The target is a Flavobacteriaceae protein of the polyketide cyclase / dehydrase and lipid transport family.

Target sequence: MTYTTEIIIDRPREEIIKVFEDSSLLPHWQRGLKRSRVISGKEGEVGSKRKLYISIEGQSIKMTETIIKKNLPEEWHGNYTAKGMESIQKNYFEAIEDHKTKWTSYSEFKFSGFMKLISKLLPDIFKKRSVLVQQDFKAFIEEGKSVKTN

The site has a hydrophobic, largely helical stretch, formed by target Phe114, Met115, Leu117, Ile118, Leu121, Leu122 and Ile125. Beside it, strands and loops present the nonpolar Ile56, Ile61, Ala82 and Met85, along with the polar Glu57, Gln59, Ser60 and Lys83.

The starting design was a minibinder of 85 residues: GLTVEQVDDKMKEVTEFVEYIEKNVNPKKYEERIFAYQIFLMVTQDLIVALGGRDPDLDRKLRKLKRRILRRLKELKRKLKALNQ

Structure prediction before any mutation:
Amino acid sequence: MTYTTEIIIDRPREEIIKVFEDSSLLPHWQRGLKRSRVISGKEGEVGSKRKLYISIEGQSIKMTETIIKKNLPEEWHGNYTAKGMESIQKNYFEAIEDHKTKWTSYSEFKFSGFMKLISKLLPDIFKKRSVLVQQDFKAFIEEGKSVKTN
Amino acid sequence: GLTVEQVDDKMKEVTEFVEYIEKNVNPKKYEERIFAYQIFLMVTQDLIVALGGRDPDLDRKLRKLKRRILRRLKELKRKLKALNQ
């Protein structure tokens, strides 16, 4: 399953990258993310792995992120794994004007086992979540609106 | 944004899938089932937010669905723990 999402953010590319890379800010634009922890390699370097801890109504979801390519400010690519799911997320940042940036995300998912059935029954949930993430990021950086839960 | 009708349609889809899983899917797939229900919890919570209080009756139905999913997750986690002992 593959799709592309994009958003235009009324901020300079440098500001976007600063926020995008700051792991302490992730809970402000990724709903339910409580923390991340480096489990392999050096934080922020290609090949490094971190565990993402997502809490939704007291239920913990764990996902492993690997940085597979990084050429900032232009691009940042991650690999994500959980039980029955593997995803590649390719992020591109293009400065349109001095104060505008286009963020394009290419997403590829591979499902195995039971998750194949879910992906057939609810195909829209992955793209809709990707759109929501970009929208929350825009609202956070432009307006200070946070999705962080206490 | 989503309309009230779109939220209702998606809630019904999640409900039907939860019922399908409970009736038809191999119970030994604990880890995969847990992850699937965690996805349904995320979707249900996103629907509650998207509805934004525009329809109190639908909001109540979504919260009931959320509680059902949470109860099943607790049970599945207990079963997985017992299997690993």
């Amino acid at each position: 399953m593959t799709y592309t999402t994009e958003i235009i953010i009324d901020r300079p590319r440098e500001e976007i990258i600063k926020v995008f890379e700051d792991s302490s800010l992730l809970p402000h634009w990724q709903r339910g993310l409580k923390r991340s922890r480096v489990i392999s390699g050096k934080e922020g370097e290609v090949g490094s792995k971190r565990k993402l801890y997502i809490s939704i109504e007291g239920q913990s979801i764990k996902m492993t992120e690997t940085i597979i390519k990084k050429n900032l400010p232009e691009e940042w690519h991650g690999n994500y794994t959980a039980k029955g799911m593997e995803s590649i997320q390719k992020n591109y940042f293009e400065a349109i004007e001095d104060h505008k940036t286009k963020w394009t995300s290419y997403s590829e998912f591979k499902f195995s086992g039971f998750m194949k059935l879910i992906s057939k029954l609810l195909p829209d949930i992955f793209k809709k979540r990707s759109v929501l993430v970009q929208q929350d990021f825009k609202a956070f950086i432009e307006e200070g609106k946070s999705v962080k839960t206490n | 944004g989503l309309t009230v009708e779109q939220v209702d349609d998606k809630m019904k889809e999640v409900t039907e899938f939860v019922e399908y899983i409970e009736k038809n899917v191999n119970p030994k797939k604990y880890e995969e089932r847990i992850f699937a229900y965690q996805i349904f919890l995320m979707v249900t919570q996103d629907l509650i937010v998207a509805l934004g209080g525009r329809d109190p009756d639908l909001d109540r139905k979504l919260r009931k669905l959320k509680r059902r999913i949470l109860r099943r997750l607790k049970e599945l986690k207990r079963k997985l723990k017992a299997l690993n002992q």

Its first helix lay against the target's helical stretch, its second ran across the site, and its third reached target Glu57 and Gln59. Nothing here was measured; all structures and outcomes are predictions. Each candidate was compared with the parent sequence, meaning the best design up to that point.

## Candidate 1: F35M

Binder Phe35, in helix 2, rested against target Ile61, Ala82, Met85 and Met115. With methionine in its place, the candidate ranked about level with the parent sequence, and Phe35 stayed. Met35 kept target Met115 and reached Lys83 but left the ring's other partners. Elsewhere, binder Ile39 gained target Ile118, while binder Leu41 and Gln45 lost target Ile56. The gains and losses may have balanced.

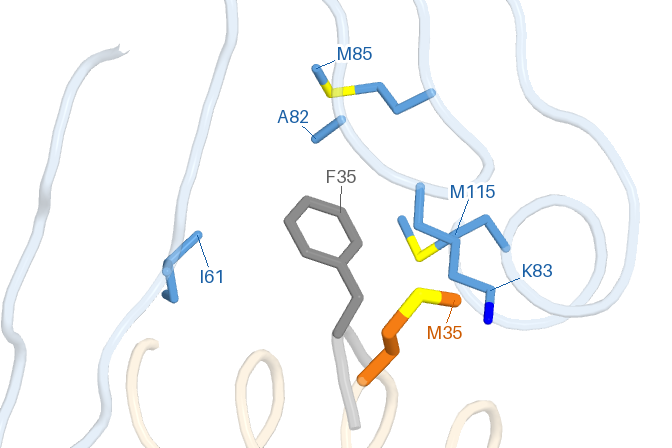
F35M, with the old side chain in gray, the new one in orange, and target Ile61, Ala82, Lys83, Met85 and Met115 in blue. These views use one predicted model apiece and draw its polar contacts as dashes; the text counts only contacts that most of the models share.

## Candidate 2: L41F

Further along helix 2, Leu41 touched target Ile56, Glu57 and Gln59. Changing it to phenylalanine made no real difference to the ranking, so leucine was retained. The ring met target Glu57 and Gln59 but no longer Ile56, suggesting that extra hydrophobic bulk had little to offer this polar edge.

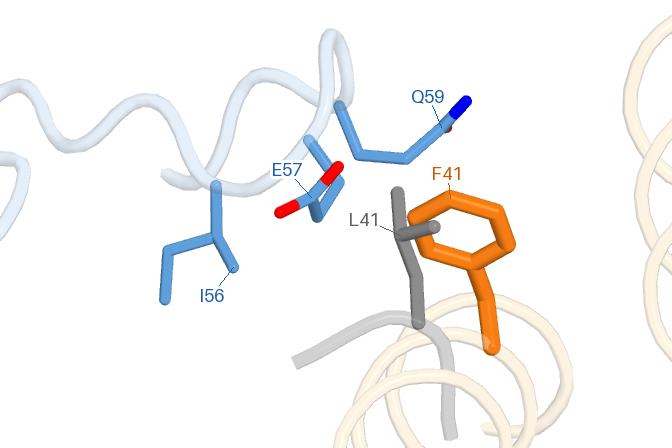
L41F beside target Ile56, Glu57 and Gln59.

## Candidate 3: F17L, F40L, L70R and L73P

Phe17 in helix 1 contacted target Ile118 and Leu121, and Phe40 in helix 2 contacted target Ile118 and Leu122. In helix 3, Leu70 lay against target Glu57 and Gln59, and Leu73 against Gln59. This candidate ranked far higher and became the parent sequence, carrying all four changes forward.

Both new leucines touched target Ile118, with Leu17 also reaching target Leu117. Binder Arg70 only grazed its neighbours, and Pro73 kept target Gln59. Target Phe114 exchanged binder Val25 and Ala36 for Tyr20 and Asn24. Smaller side chains may have let the binder settle more comfortably around target Ile118, although this comparison could not credit any one change.

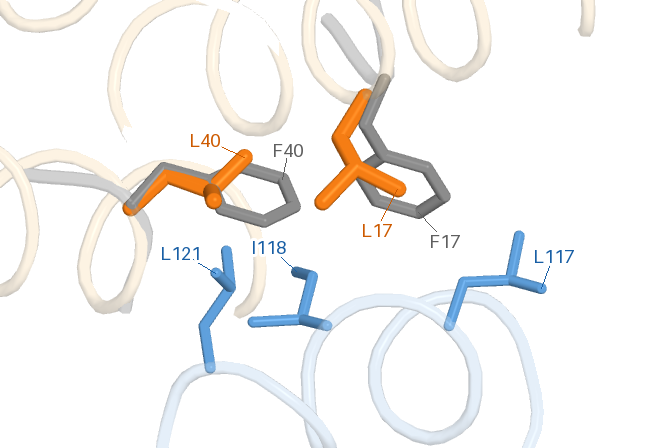
F17L and F40L near target Leu117, Ile118 and Leu121, with the old binder laid onto the new pose.

## Candidate 4: E13K

Glu13, in helix 1, leaned on target Leu121. Reversing its charge produced a candidate that ranked higher, and Lys13 joined the parent sequence. The lysine lay against target Leu122, binder Lys10 gained that same residue and a salt bridge to target Asp124, and binder Leu17 reached target Leu121. Some helix 2 contacts were lost. A more positive helix 1 may have sat better near the acidic Asp124.

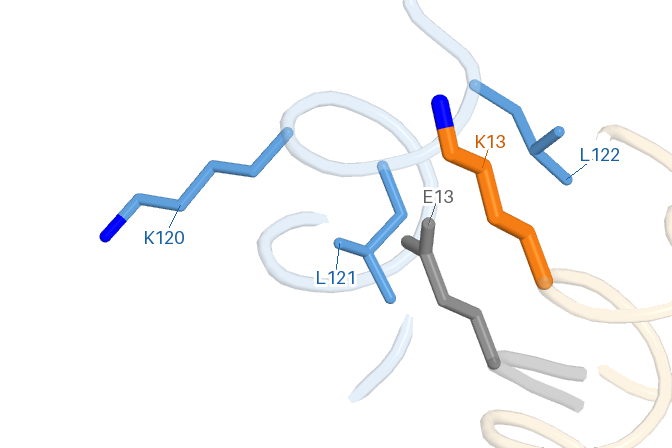
E13K with target Lys120, Leu121 and Leu122.

## Candidate 5: R33G

Arg33 in helix 2 touched target Phe114, and glycine removed that side chain altogether. The candidate ranked higher, so the change was kept. Gly33 made little contact with Phe114, but binder Val25, in the preceding loop, regained it. Glycine usually costs helix stability; here, losing a long charged side chain perhaps gave the target's ring room to nestle against the loop.

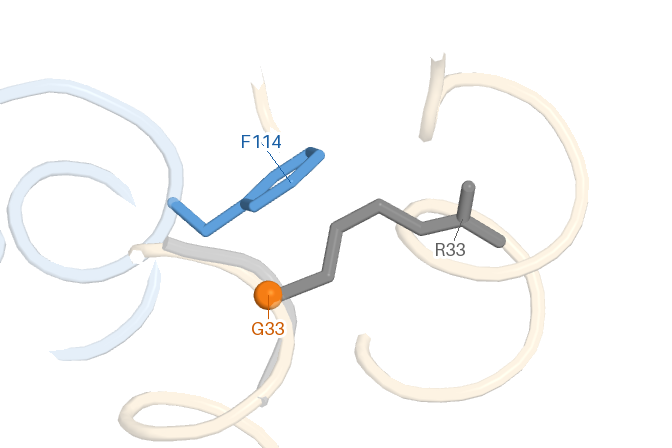
R33G next to target Phe114.

## Candidate 6: V14T

Val14 in helix 1 only brushed target Leu122. Threonine, similar in shape but bearing a hydroxyl, left the ranking essentially unchanged and was not adopted. It made equally little contact, so the added polarity probably mattered little to the interface.

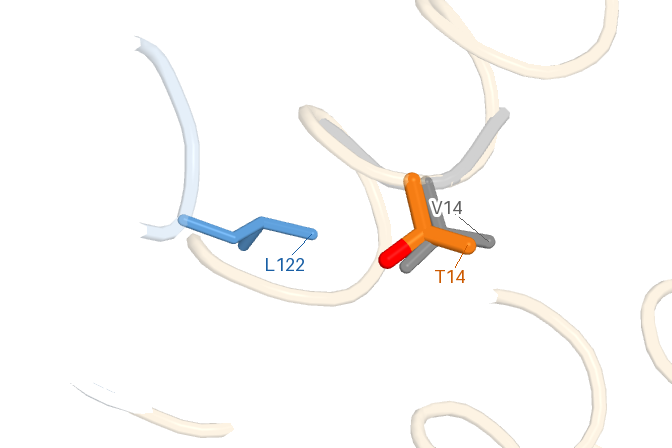
V14T near target Leu122.

## Candidate 7: K66R

Lys66 in helix 3 lay against target Glu57 and formed a salt bridge with it. The arginine candidate ranked alongside the parent sequence, which kept its lysine. Arg66 reproduced both interactions, suggesting that either long, positive side chain could serve.

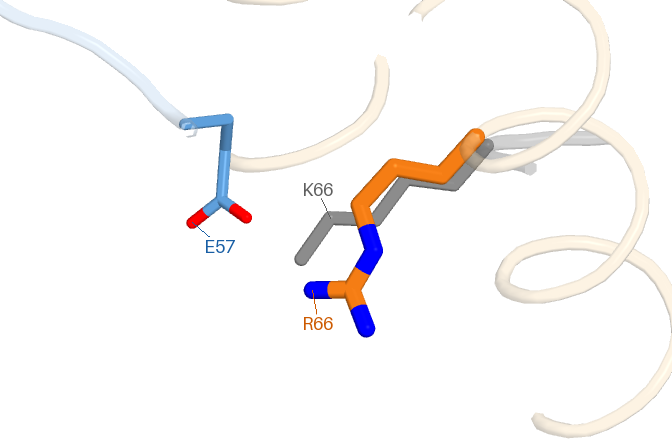
K66R facing target Glu57.

## Candidate 8: K10L

Lys10 in helix 1 paired with target Asp124 but also sat near the like charge of target Lys128. With leucine there, the design ranked about the same, and the change was dropped. Leu10 merely skimmed target Leu122. Removing an attraction and a repulsion together may have had little net effect.

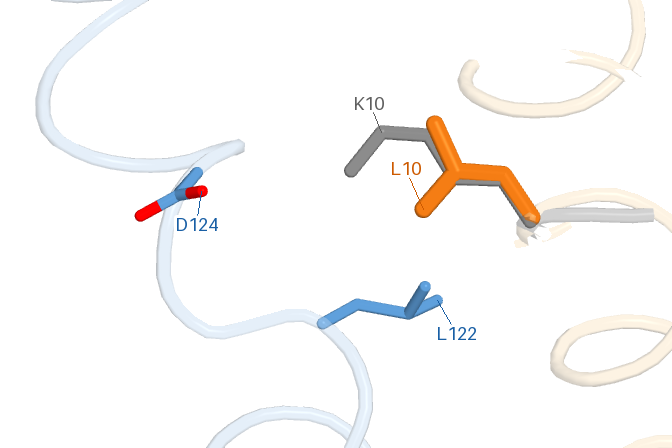
K10L with target Leu122 and Asp124.

## Candidate 9: L17A

Binder Leu17 nestled among target Leu117, Ile118, Leu121 and Leu122. Trimming it to alanine hardly moved the ranking, and the parent sequence stood. Ala17 scarcely reached that patch, while binder Glu16 came to rest on target Leu121. That contact may have compensated, or the leucine may have contributed less than its position suggested.

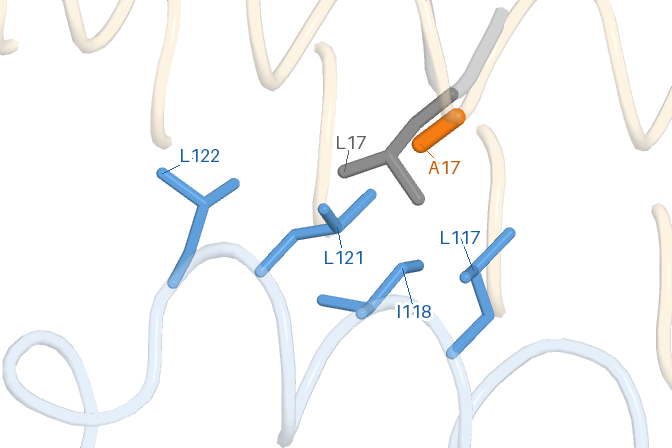
L17A opposite target Leu117, Ile118, Leu121 and Leu122.

## Candidate 10: E32W, F35I, M42Y and Q45Y

All four changes fell in helix 2. Glu32 touched target Phe114 and hydrogen-bonded to its backbone, and Phe35 occupied the patch around target Ile61 and Met85. Binder Met42 and Gln45 met target Ile56 and Glu57, respectively. The combination ranked far lower and was discarded.

The binder could not be placed reliably, so its new contacts were unknown. Larger aromatics may have crowded the interface, and tryptophan could not accept a hydrogen bond as glutamate does, but no single cause was isolated.

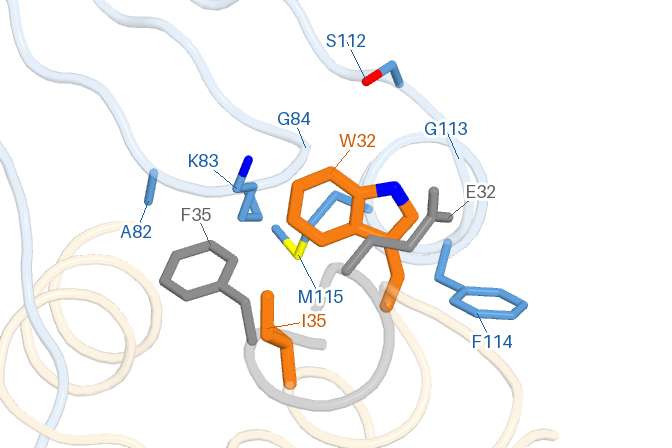
E32W and F35I laid onto the earlier design's pose, near target Ala82, Lys83, Phe114 and Met115.

## Candidate 11: L40K

Binder Leu40 sat against target Ile118, in the middle of the helical stretch. A lysine here ranked far lower, leaving the parent sequence as it was. No dependable bound arrangement emerged. The likely difficulty was burying a charge against a nonpolar surface, where it would shed water without finding a partner.

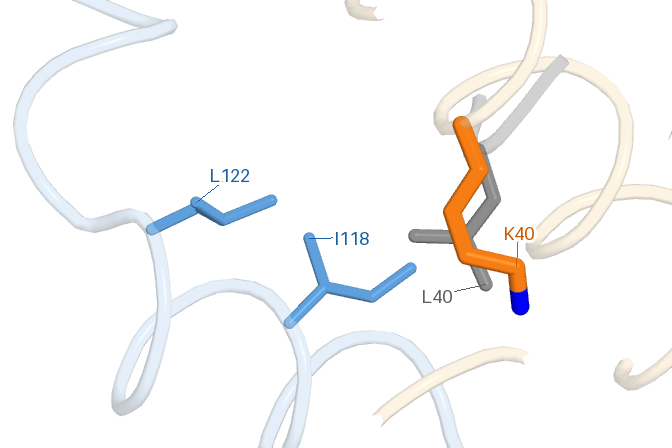
L40K with target Ile118 and Leu122.

## Candidate 12: L17F, Y20V, I39W and L40F

In helix 1, Leu17 contacted target Leu117, Ile118, Leu121 and Leu122, while Tyr20 covered target Phe114 and Leu117. In helix 2, Ile39 touched target Met115 and Leu40 touched target Ile118. Together the changes ranked far lower, and none was kept.

Trp39 spread across target Met115, Ile118, Ile125, Phe126 and Arg129, and both new phenylalanines met target Leu117 and Leu121. However, Val20 lost target Phe114, and binder Lys10 and Lys13 lost target Asp124 and Leu122, respectively. The added bulk may have displaced helix 1, despite the tryptophan's broad reach.

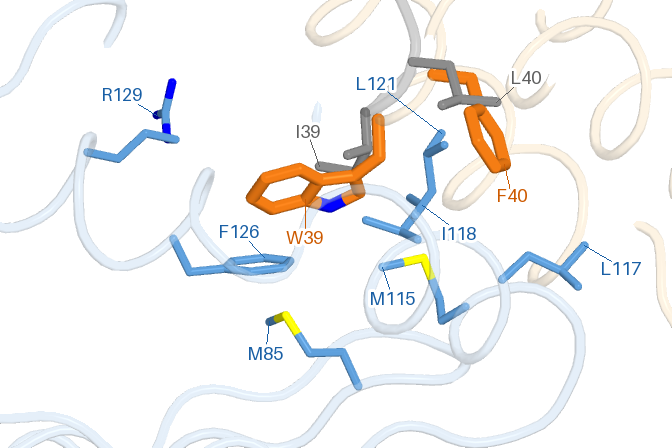
I39W and L40F among target Met115, Leu117, Ile118, Leu121, Phe126 and Arg129.

## Candidate 13: R70H

By this stage Arg70, in helix 3, formed a salt bridge with target Glu57. Histidine ranked on a par with it and was not carried forward. His70 hydrogen-bonded to the backbone of target Glu57, and its own backbone bonded to target Gln59. One kind of polar contact apparently substituted for another.

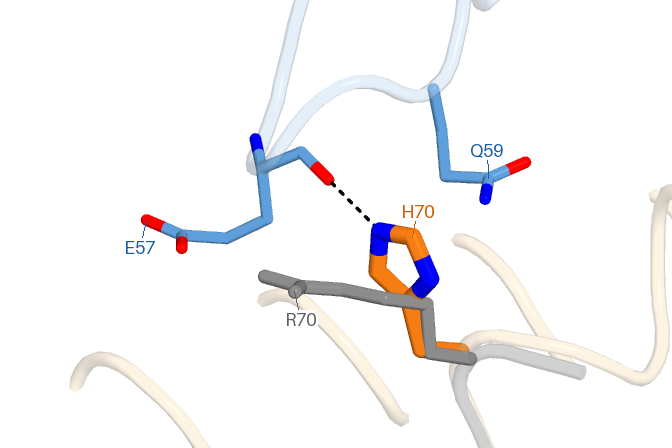
R70H beside target Glu57 and Gln59.

## Candidate 14: L17M, E31D, F35Y and Q38E

Binder Leu17 lay on the helical stretch, Glu31 paired with target Lys83, and Phe35 covered the patch around target Met85. Binder Gln38 touched target Gln59 and Ile61 and hydrogen-bonded to the backbone of Ser60. This candidate ranked lower, so the parent sequence remained.

Met17, Asp31 and Tyr35 preserved most of their predecessors' contacts, but Glu38 kept only target Ile61. The bond to Ser60 disappeared, as did the one from binder Glu32 to the backbone of target Phe114. Unlike glutamine, charged glutamate cannot donate a side-chain hydrogen bond, which may have mattered, though Q38E was not tested alone.

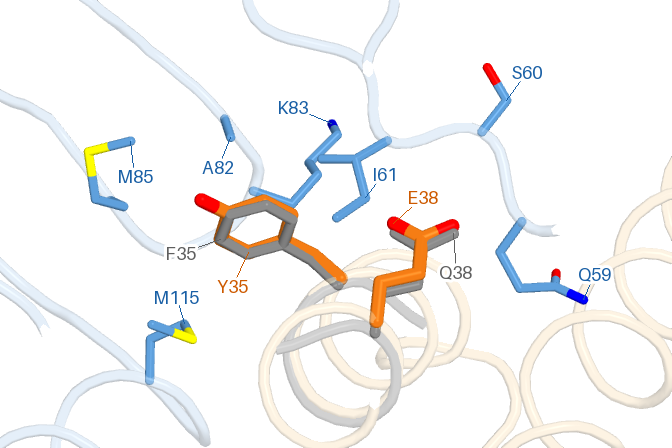
F35Y and Q38E with target Gln59, Ser60, Ile61, Ala82, Lys83, Met85 and Met115.

## Candidate 15: E16I, Y20H, L51N and P73I

In helix 1, Glu16 grazed target Leu121 and Tyr20 rested on target Phe114 and Leu117. Leu51 in helix 2 had no consistent target partner, and Pro73 in helix 3 touched target Gln59. The ranking stayed roughly where it was, and these changes were set aside.

Ile16 and Asn51 remained peripheral, while His20 and Ile73 kept the existing contacts. Binder Gln38 and Lys77 gained hydrogen bonds to target Gln59. Largely preserved packing probably explained the tolerance.

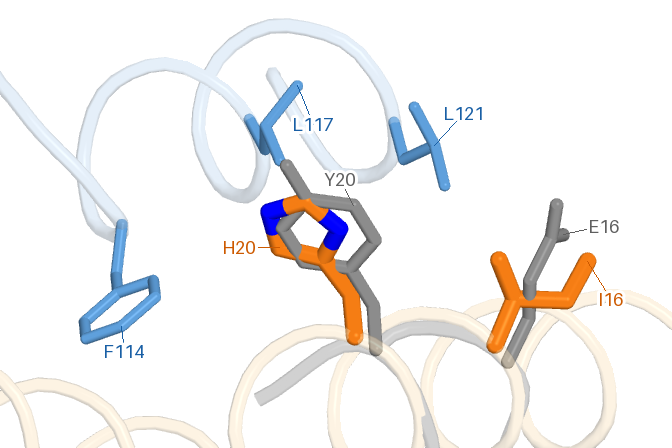
Y20H and E16I near target Phe114, Leu117 and Leu121.

## Candidate 16: A36W

The small Ala36 in helix 2 lay just within reach of target Phe114, Met115 and Ile118. Tryptophan ranked far lower, and alanine was retained. Trp36 pressed against those same residues, and binder Asp46 gained a salt bridge to target Arg129, but binder Glu32 and Ile39 lost their packing against target Phe114 and Met115. The large ring probably wedged apart closely fitting surfaces.

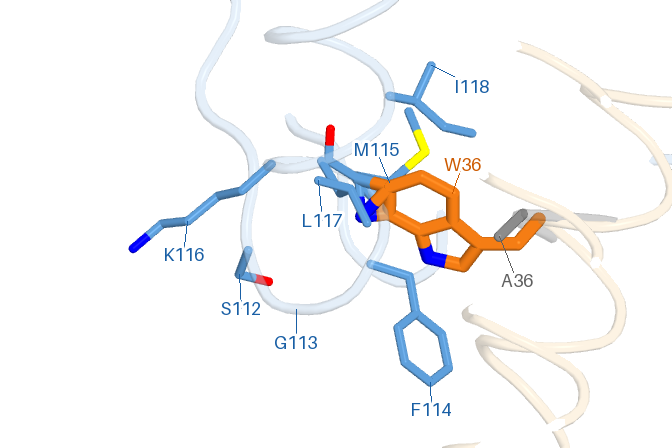
A36W against the target segment from Ser112 to Ile118.

## Candidate 17: L40F

This change restored the starting phenylalanine at binder position 40, where leucine touched target Ile118. It ranked far lower and was rejected. Phe40 still contacted Ile118, and binder Lys66 lost its packing against target Glu57, which hardly explained so large a drop. A rigid ring may have fitted less well than leucine. The result suggested that F40L had helped candidate 3 and that L40F had hurt candidate 12.

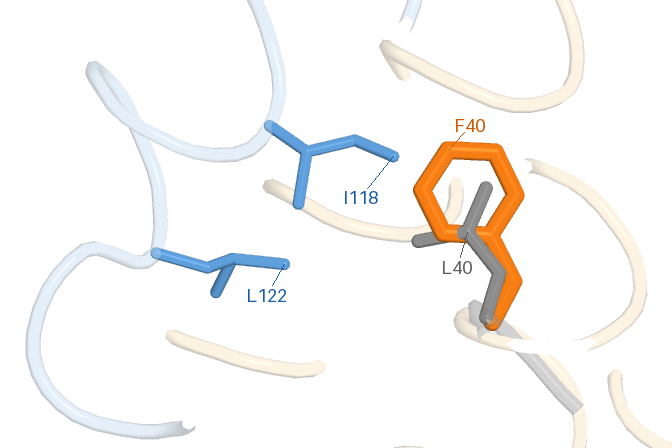
L40F with target Ile118 and Leu122.

## Candidate 18: P73I

Binder Pro73 rested on target Gln59. Isoleucine, which restores the backbone hydrogen-bond donor that proline lacks, ranked about equal and was not adopted. Ile73 kept the contact, binder Lys77 hydrogen-bonded to target Gln59, and binder Phe35 reached target Lys83. As in candidate 15, this position seemed to accept either residue.

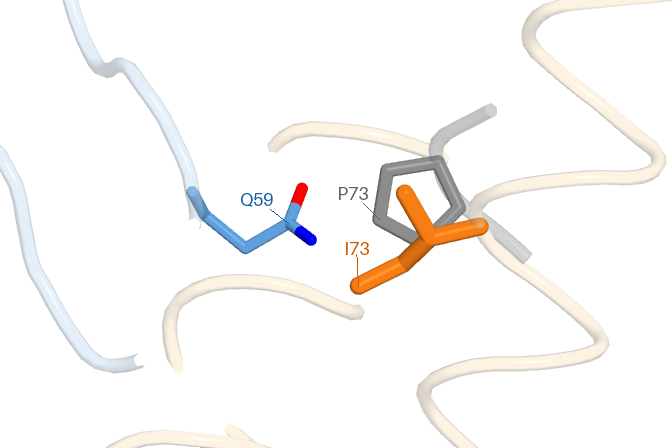
P73I next to target Gln59.

## The resulting design

The best design was candidate 5, carrying E13K, F17L, R33G, F40L, L70R and L73P. It ranked far higher than the start, and its interface was predicted with confidence.

Final sequence: GLTVEQVDDKMKKVTELVEYIEKNVNPKKYEEGIFAYQILLMVTQDLIVALGGRDPDLDRKLRKLKRRIRRRPKELKRKLKALNQ

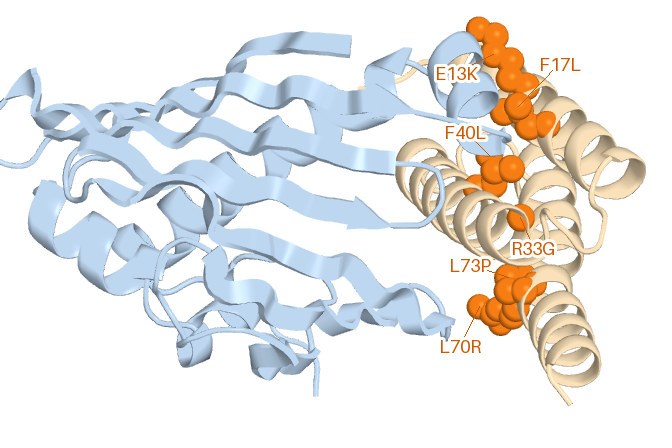
The whole final complex, with the target in pale blue, the binder in pale orange and the side chains that differ from the start as orange spheres.

## What this target wants from a binder

The predictions favored a closely fitting helix 2 with modest side chains facing the target's hydrophobic helical stretch. The clearest preferences were leucine at binder position 40, against target Ile118, and a small residue at 36. Glycine was preferred to arginine at 33, near target Phe114, and lysine to glutamate at 13 in helix 1.

Around that centre, the favored design placed Phe35 on the patch around target Ile61 and Met85, although methionine also served in the starting background. Binder Glu32 and Gln38 hydrogen-bonded to the target backbone and seemed worth preserving, on the evidence of grouped changes only. Binder Glu31 complemented target Lys83, and binder Lys66 and Arg70 complemented target Glu57. Binder positions 10, 14, 17, 66, 70 and 73 tolerated the single changes tried without gaining from them.

The predictions argued most strongly against lysine or phenylalanine at binder position 40, tryptophan at 36, and adding several large aromatics to helix 2 at once. On this surface they favored fit over bulk, even when a larger side chain touched more of the target.